Editing a nanobody against an XRE family transcriptional regulator

The starting design is a nanobody that rests its three binding loops, the CDRs, against a mostly helical face of an XRE family transcriptional regulator. All structures and binding effects here are computed, not measured.

Target sequence: MPYSQDIIDKIGETPKSLGNQLGRWAIYHDFSVVRIAKALGVTRQTVYNWFLGKDIFPAYRDRAEWMLKILQSSHNAEDAWRKVCKDLNLEP

Starting nanobody: EVQLVESGGGVVQPGGSLRLSCVASRITSNINIGAWYRQTPGNQRDWLATIIDEDDTAYADSVKGRFTVSRDNAKNTVYLQMNSLRPEDTALYYCRDGVDKYWGQGTLVTVSS

Computed backbone of the complex, before any changes:
């Protein structure tokens, strides 16, 4: 499901942080919050809060950086998800 | 609806440089995503580079180190600086607004002796 214009606008108004940067790349690829939440072991609301500038607890910071690097190196959402599943030994 | 116009293509010798420009007709989002692709006849468009806002960039391996994407938000323009051009870089080059997935008409780059 594509990101709504309202969420896109809110993310764009938010000062940059690791979580906000993750949101901007997720929007570019149309990479869903559900997939990010599943990959990182957090709730969808936690992911949205990160996109909107809430601090990422230190325990999750490496995971968020890993996800960002995948999105930055992928052609599209399916390519990114394939890499996530490979790294986490998940079924696609 | 956004219209994108690419420009700056032309004929250059191998090893030469060109700077492509992409101007959007209006701003449609406060997240500034620009991307460059190229296409040869009969083939799929190949992704080359993406810039989000002013400094968050990514490049395809085939152009990393030779191409630089940049952005002037005041002019609503995305640039592609292409250096060390090779004959295989000959293609029609397209820009894209990543949020709304609009495409321009393309600008032709020919690298030939």
């Amino acid at each position: 499901m594509p990101y709504s214009q309202d969420i896109i606008d809110k993310i764009g108004e938010t000062p940059k942080s690791l979580g906000n940067q993750l949101g901007r790349w997720a929007i570019y690829h149309d990479f869903s919050v559900v997939r990010i939440a599943k990959a990182l072991g957090v709730t969808r609301q936690t992911v949205y809060n990160w996109f909107l500038g809430k601090d990422i607890f230190p325990a999750y910071r490496d995971r968020a950086e890993w996800m960002l690097k995948i999105l930055q190196s992928s052609h599209n959402a399916e390519d990114a998800w394939r890499k996530v599943c490979k790294d986490l030994n998940l079924e696609p | 609806e956004v219209q994108l116009v690419e420009s700056g293509g032309g004929v250059v010798q191998p090893g030469g440089s060109l700077r492509l420009s992409c101007v959007a007709s209006r701003i449609t989002s406060n997240i500034n995503i620009g991307a460059w692709y190229r296409q040869t006849p009969g083939n799929q468009r190949d992704w080359l580079a993406t810039i989000i806002d002013e400094d968050d960039t990514a490049y395809a391996d085939s152009v990393k180190g030779r191409f630089t994407v940049s952005r002037d938000n005041a002019k609503n323009t995305v640039y592609l600086q292409m250096n060390s051009l090779r004959p295989e870089d000959t293609a029609l080059y397209y820009c894209r607004d990543g949020v709304d997935k609009y495409w321009g008409q393309g600008t032709l780059v020919t690298v030939s002796s």

With each chain numbered sequentially, the site centers on the target's Arg24, Trp25 and Tyr28, which the binder covers with Ile31, Ile33, Thr50 and Ile52. Beside them, binder Asp53 and Asp55 form salt bridges, and Asp56 hydrogen bonds to target Gln21, Trp25 and Gln72. Each variant edits the best nanobody so far, called the parent.

In the presence of Asn30Ser/Ala58Gly, predicted binding appears greatly enhanced. In CDR1, Asn30 bonds to the backbone of target Asp9 and leans on Gly12, while serine keeps just a bond to Asp9. In CDR2, losing the methyl at 58 leaves little contact with target Trp25 and Gln72. The binder's framework Trp47 now reaches target Tyr28, Ser73 and Ser74, although binder Asp53 lets go of target Lys16. Smaller side chains may let the framework settle closer. This variant becomes the parent.

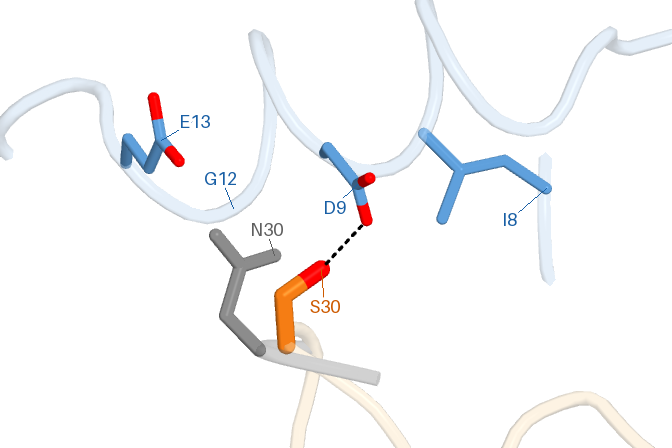
Asn30Ser beside target Asp9 and Gly12, with the old side chain gray, the new one orange and target residues blue. Each close-up shows one of several predicted models, with close polar atoms joined by dashes; only those that persist from model to model count as bonds in the text.

For the Thr57Ile/Gly58Thr variant, predicted affinity falls sharply. Both CDR2 positions only graze target Trp25 and Gln72 in the parent, and the variant finds no reliable placement. A branched side chain may not fit where glycine sits.

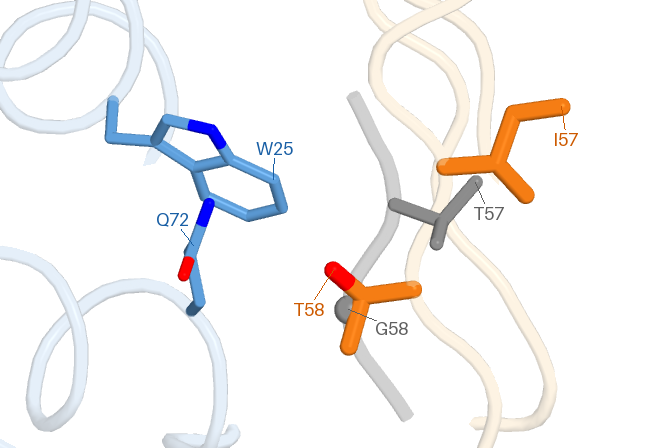
Thr57Ile/Gly58Thr near target Trp25 and Gln72.

Thr50Phe/Ile52Tyr is predicted to bind far more loosely than the parent. Phenylalanine gives up threonine's packing and hydrogen bond with target Tyr28, lying against Trp25 and Gln72. Tyrosine at 52 bonds to target Arg24 but leaves Trp25 for Lys16 and Gln21. The whole binder shifts, suggesting that two rings are too bulky for this part of CDR2.

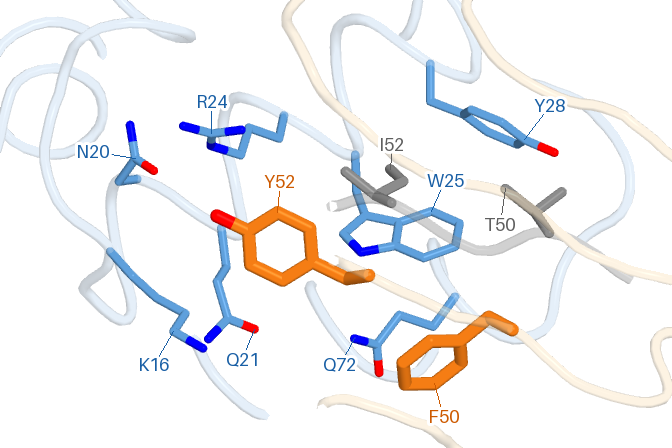
Thr50Phe/Ile52Tyr among target Arg24, Trp25 and Tyr28.

In models of the complex, Ile31Leu/Gly58Thr/Val99Ile binds much less favorably. The parent's Ile31 nestles among target Ile8, Ile11, Gly12 and Arg24, and its CDR3 Val99 meets target Ile8 and Ile27. The variant has no dependable structure to compare, though threonine at 58 is again a suspect.

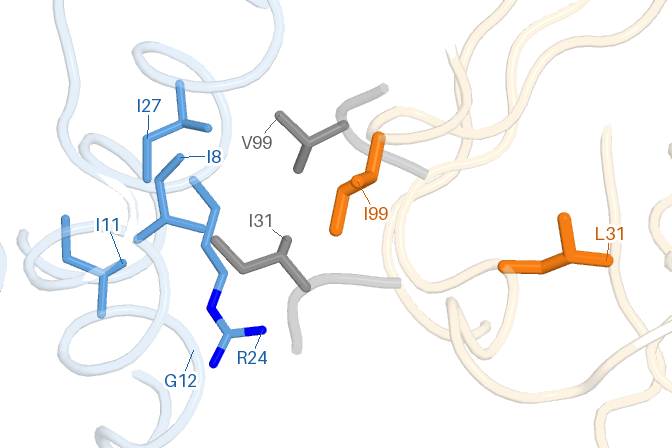
Ile31Leu/Val99Ile laid onto the parent's pose, near target Ile8, Arg24 and Ile27.

The Asn32Arg/Gly34Thr/Val99Ile variant is expected to leave the nanobody better able to bind. CDR1 positions 32 and 34 make no lasting target contact before or after, and Ile99 only brushes target Ile27, giving up valine's packing. Binder Lys101 gains a hydrogen bond to the backbone of target Tyr28, while binder Tyr37 and Trp47 lose theirs to that residue. Binder Ser30 trades its bond to target Asp9 for contact with Gly12. These exchanges do not clearly explain the gain. All three edits pass into the new parent.

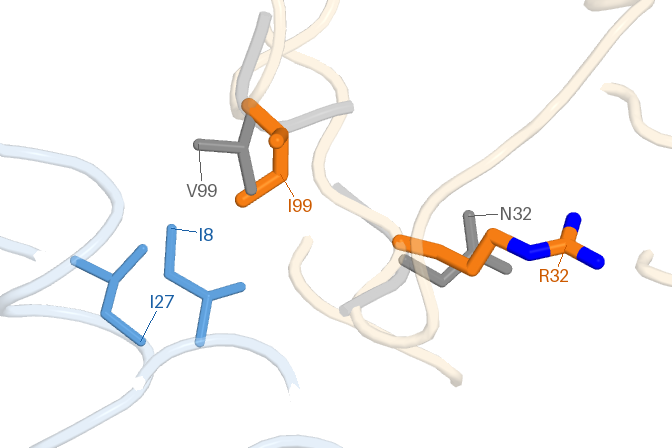
Asn32Arg/Val99Ile with target Ile8 and Ile27.

With Ile52Leu/Gly58Arg in place, modelled binding is much weaker. Leucine covers target Arg24 and Trp25 as isoleucine does, and arginine adds packing on Trp25 and Gln72, plus a bond to the latter. Yet binder Trp47 loses target Ser73 and Ser74, so the long side chain may be propping the framework away.

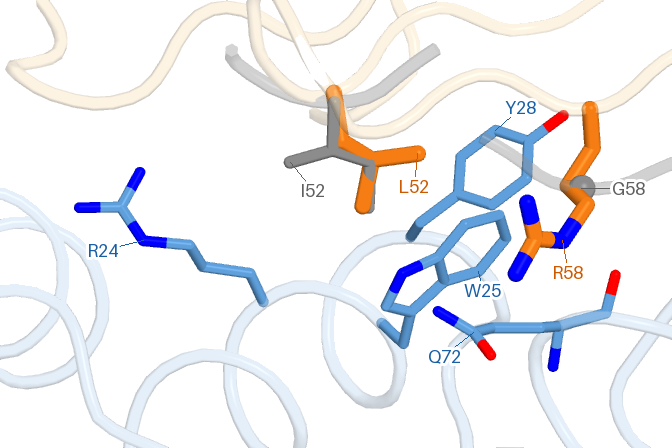
Ile52Leu/Gly58Arg near target Arg24, Trp25 and Gln72.

In the presence of Asp56Ser/Gly98Ala, predicted binding appears greatly diminished. Serine keeps aspartate's hydrogen bond partners but no longer presses against target Gln21 and Trp25. In CDR3, alanine rests on target Tyr28, which glycine only skims, and binder Lys101 loses its bond there. Either the smaller, uncharged residue at 56 or the added methyl at 98 could be responsible.

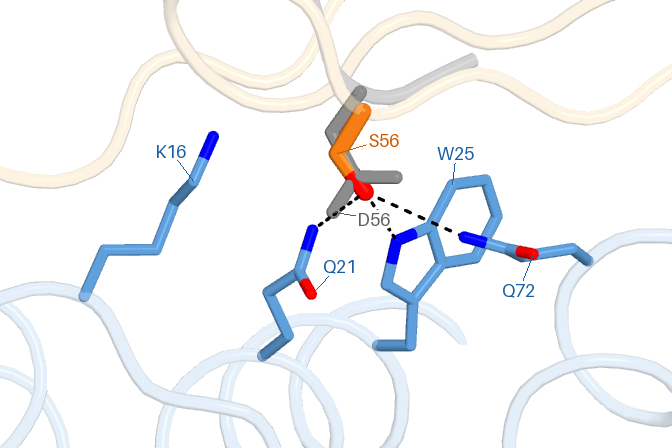
Asp56Ser with target Gln21, Trp25 and Gln72.

For Ser30Thr/Arg32Asn/Glu54Asp, computed affinity stays about level, and the parent is kept. Threonine sits on target Gly12 just as serine does, while positions 32 and 54 remain without a steady partner. Restoring Asn32 at no apparent cost hints that the arginine is dispensable.

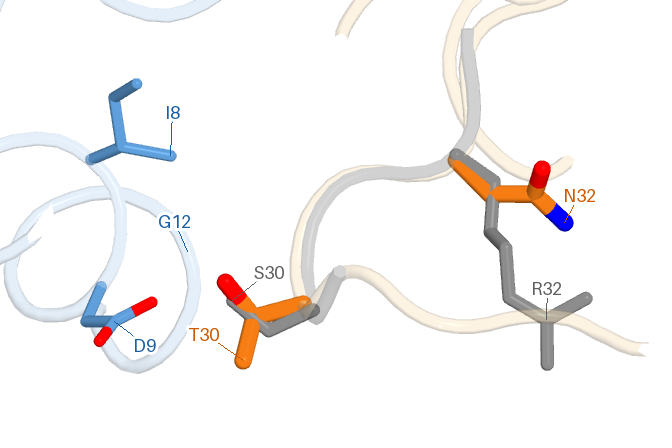
Ser30Thr/Arg32Asn with target Ile8, Asp9 and Gly12.

Thr57Leu/Tyr59Glu is, by prediction, probably indistinguishable from the parent and is not carried forward. Position 57 still only skirts target Trp25 and Gln72. Position 59 bonds to target Gln72 backbone to backbone, which likely explains why such a different side chain is tolerated.

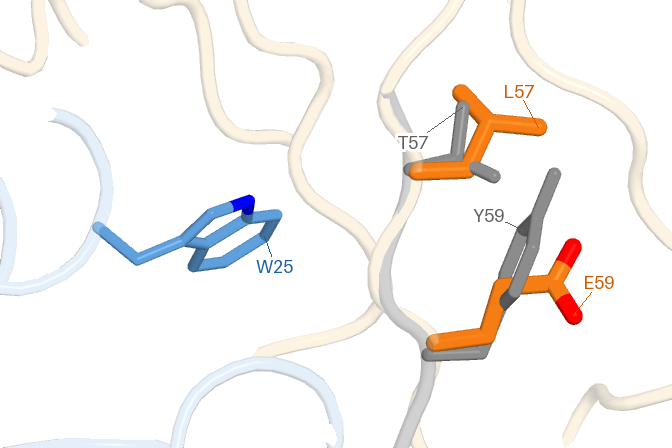
Thr57Leu/Tyr59Glu near target Trp25.

Modelled with the target, Ser29Arg/Ile52Leu/Gly98Ile binds far less favorably. In the parent, Ser29 and Gly98 lightly touch target Ile8 and Tyr28 respectively, and Ile52 covers target Arg24 and Trp25. The variant enlarges the first two and reshapes the third, but without a trustworthy pose the cause stays open.

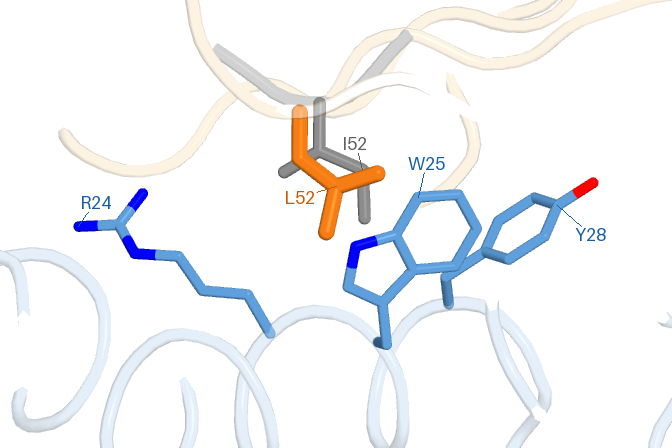
Ile52Leu beside target Arg24, Trp25 and Tyr28.

Ile52Arg/Asp53Glu/Asp55Gly is expected to leave the nanobody much less able to bind, and no convincing complex emerges. The parent holds target Arg24 through Ile52's packing and Asp53's salt bridge, while its Asp55 hardly reaches target Lys16. Putting a positive charge beside target Arg24 while lengthening its acidic partner plausibly disrupts that arrangement.

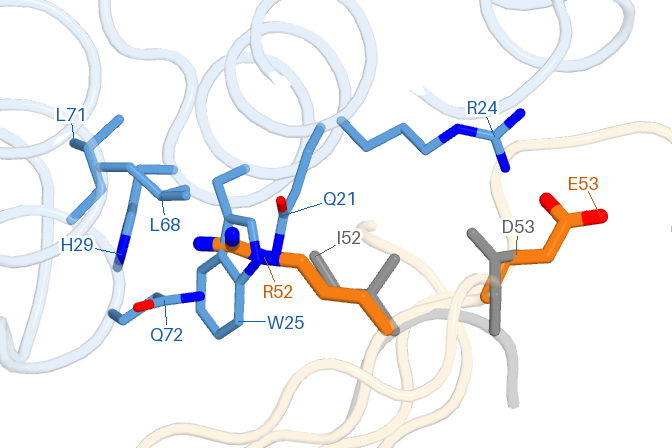
Ile52Arg/Asp53Glu laid onto the parent's pose, near target Gln21, Arg24 and Trp25.

With Glu54Asp/Asp100Leu in place, predicted binding is about the same, so the parent stands. Neither position engages the target consistently in either form, which may be why even swapping a CDR3 charge for a hydrophobic group matters little.

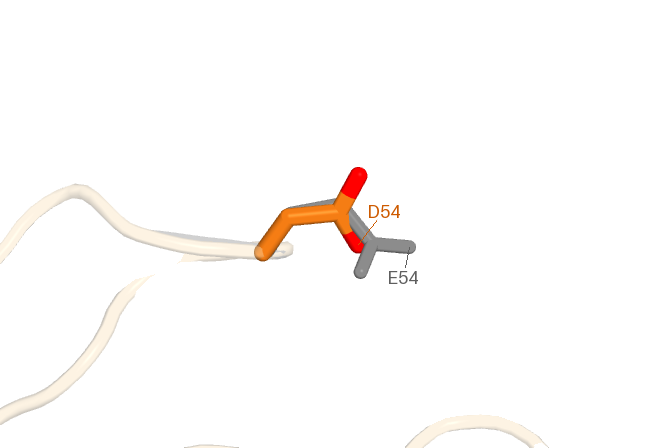
Glu54Asp, with no target residue near enough to draw.

In the presence of Ile33Val/Ile52Tyr, computed binding drops steeply. The shorter valine still meets target Tyr28, and tyrosine keeps contact with Arg24 and Trp25 while adding a bond to the Arg24 backbone. However, binder Ser30 leaves target Gly12, and binder Lys101 loses its bond to target Tyr28. Making room for the ring may unsettle the other loops.

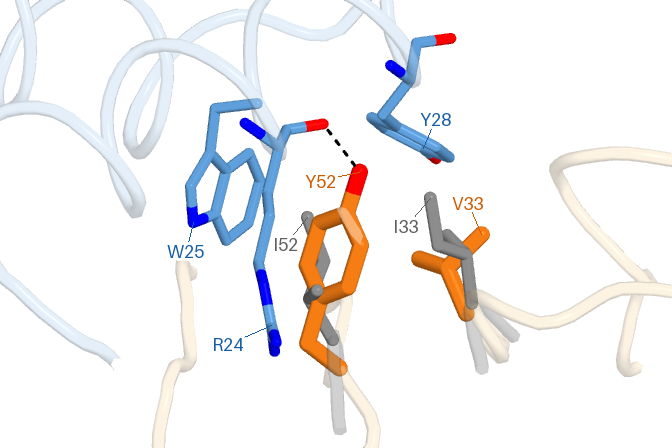
Ile33Val/Ile52Tyr with target Arg24, Trp25 and Tyr28.

For Ser30Phe/Gly58Leu, predicted affinity falls far below the parent's. Large hydrophobic groups replace small residues facing target Gly12 (at 30) and Trp25 and Gln72 (at 58). Crowding is a reasonable guess, but the placement is too uncertain to show it.

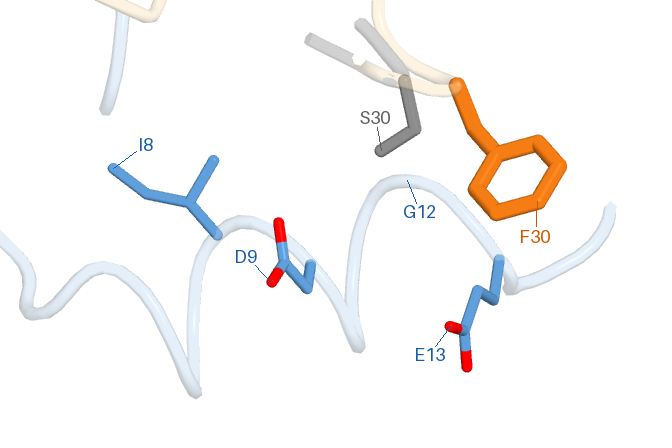
Ser30Phe near target Asp9, Gly12 and Glu13.

Ile31Met/Ala35Ser/Thr57Ile is predicted to be looser than the parent. Methionine keeps isoleucine's contacts with target Gly12 and Arg24 and extends to Ile11 and Ile27. The more polar serine at 35 largely loses alanine's contact with target Tyr28, position 57 stays marginal, and binder Tyr59 loses its backbone bond to target Gln72. Those losses may outweigh methionine's longer reach.

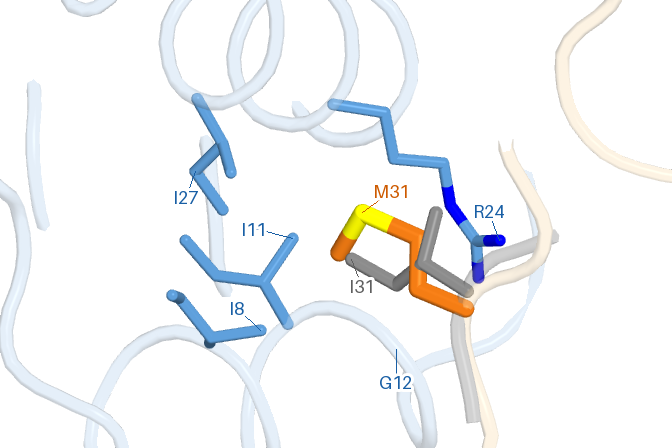
Ile31Met among target Ile11, Gly12, Arg24 and Ile27.

In the modelled complex, Ser30His/Ala35Ile/Thr50Val binds much less favorably. Histidine reaches target Glu13 as well as Gly12, and isoleucine stays on Tyr28. Valine mimics threonine's shape and packing but lacks the hydroxyl to bond with target Tyr28. Binder Tyr59 and Lys101 also lose their hydrogen bonds, and a new salt bridge from binder Glu54 to target Lys16 apparently cannot compensate.

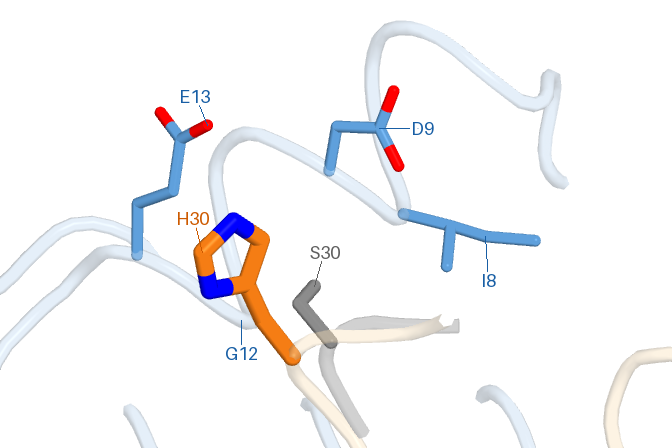
Ser30His near target Asp9, Gly12 and Glu13.

The best design overall is Asn30Ser/Asn32Arg/Gly34Thr/Ala58Gly/Val99Ile, which has a confidently modelled interface and is predicted to bind far better than the start.

Final nanobody: EVQLVESGGGVVQPGGSLRLSCVASRITSSIRITAWYRQTPGNQRDWLATIIDEDDTGYADSVKGRFTVSRDNAKNTVYLQMNSLRPEDTALYYCRDGIDKYWGQGTLVTVSS

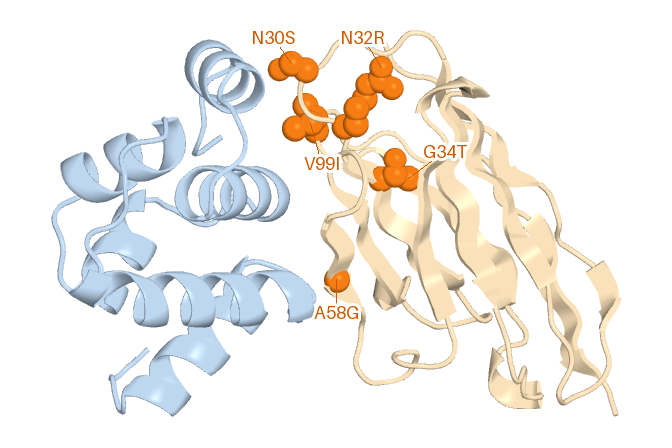
The final complex, with the target pale blue, the binder pale orange and side chains that differ from the start as orange spheres.

Because the edits come in groups, what this target wants at any one position is an inference. The predictions favor compact hydrophobic side chains over target Arg24, Trp25 and Tyr28, supplied by binder Ile31, Ile33, Ala35 and Ile52. They pair these with well-placed polar groups on the binder: Thr50's hydroxyl for target Tyr28, Asp53's charge for target Arg24, and Asp56 for target Gln21, Trp25 and Gln72. Around the rim, they favor keeping binder Trp47 against target Ser73 to His75, along with the bonds from binder Tyr59 and Lys101 to the target backbone.

The predictions also favor a small residue at binder position 30 and glycine at 58 and 98, while tolerating the edits tried at 54, 59 and 100. The main things to avoid are replacing Ile52 and adding bulk at 58, since every variant that does either is predicted to bind far worse, even when it makes new contacts.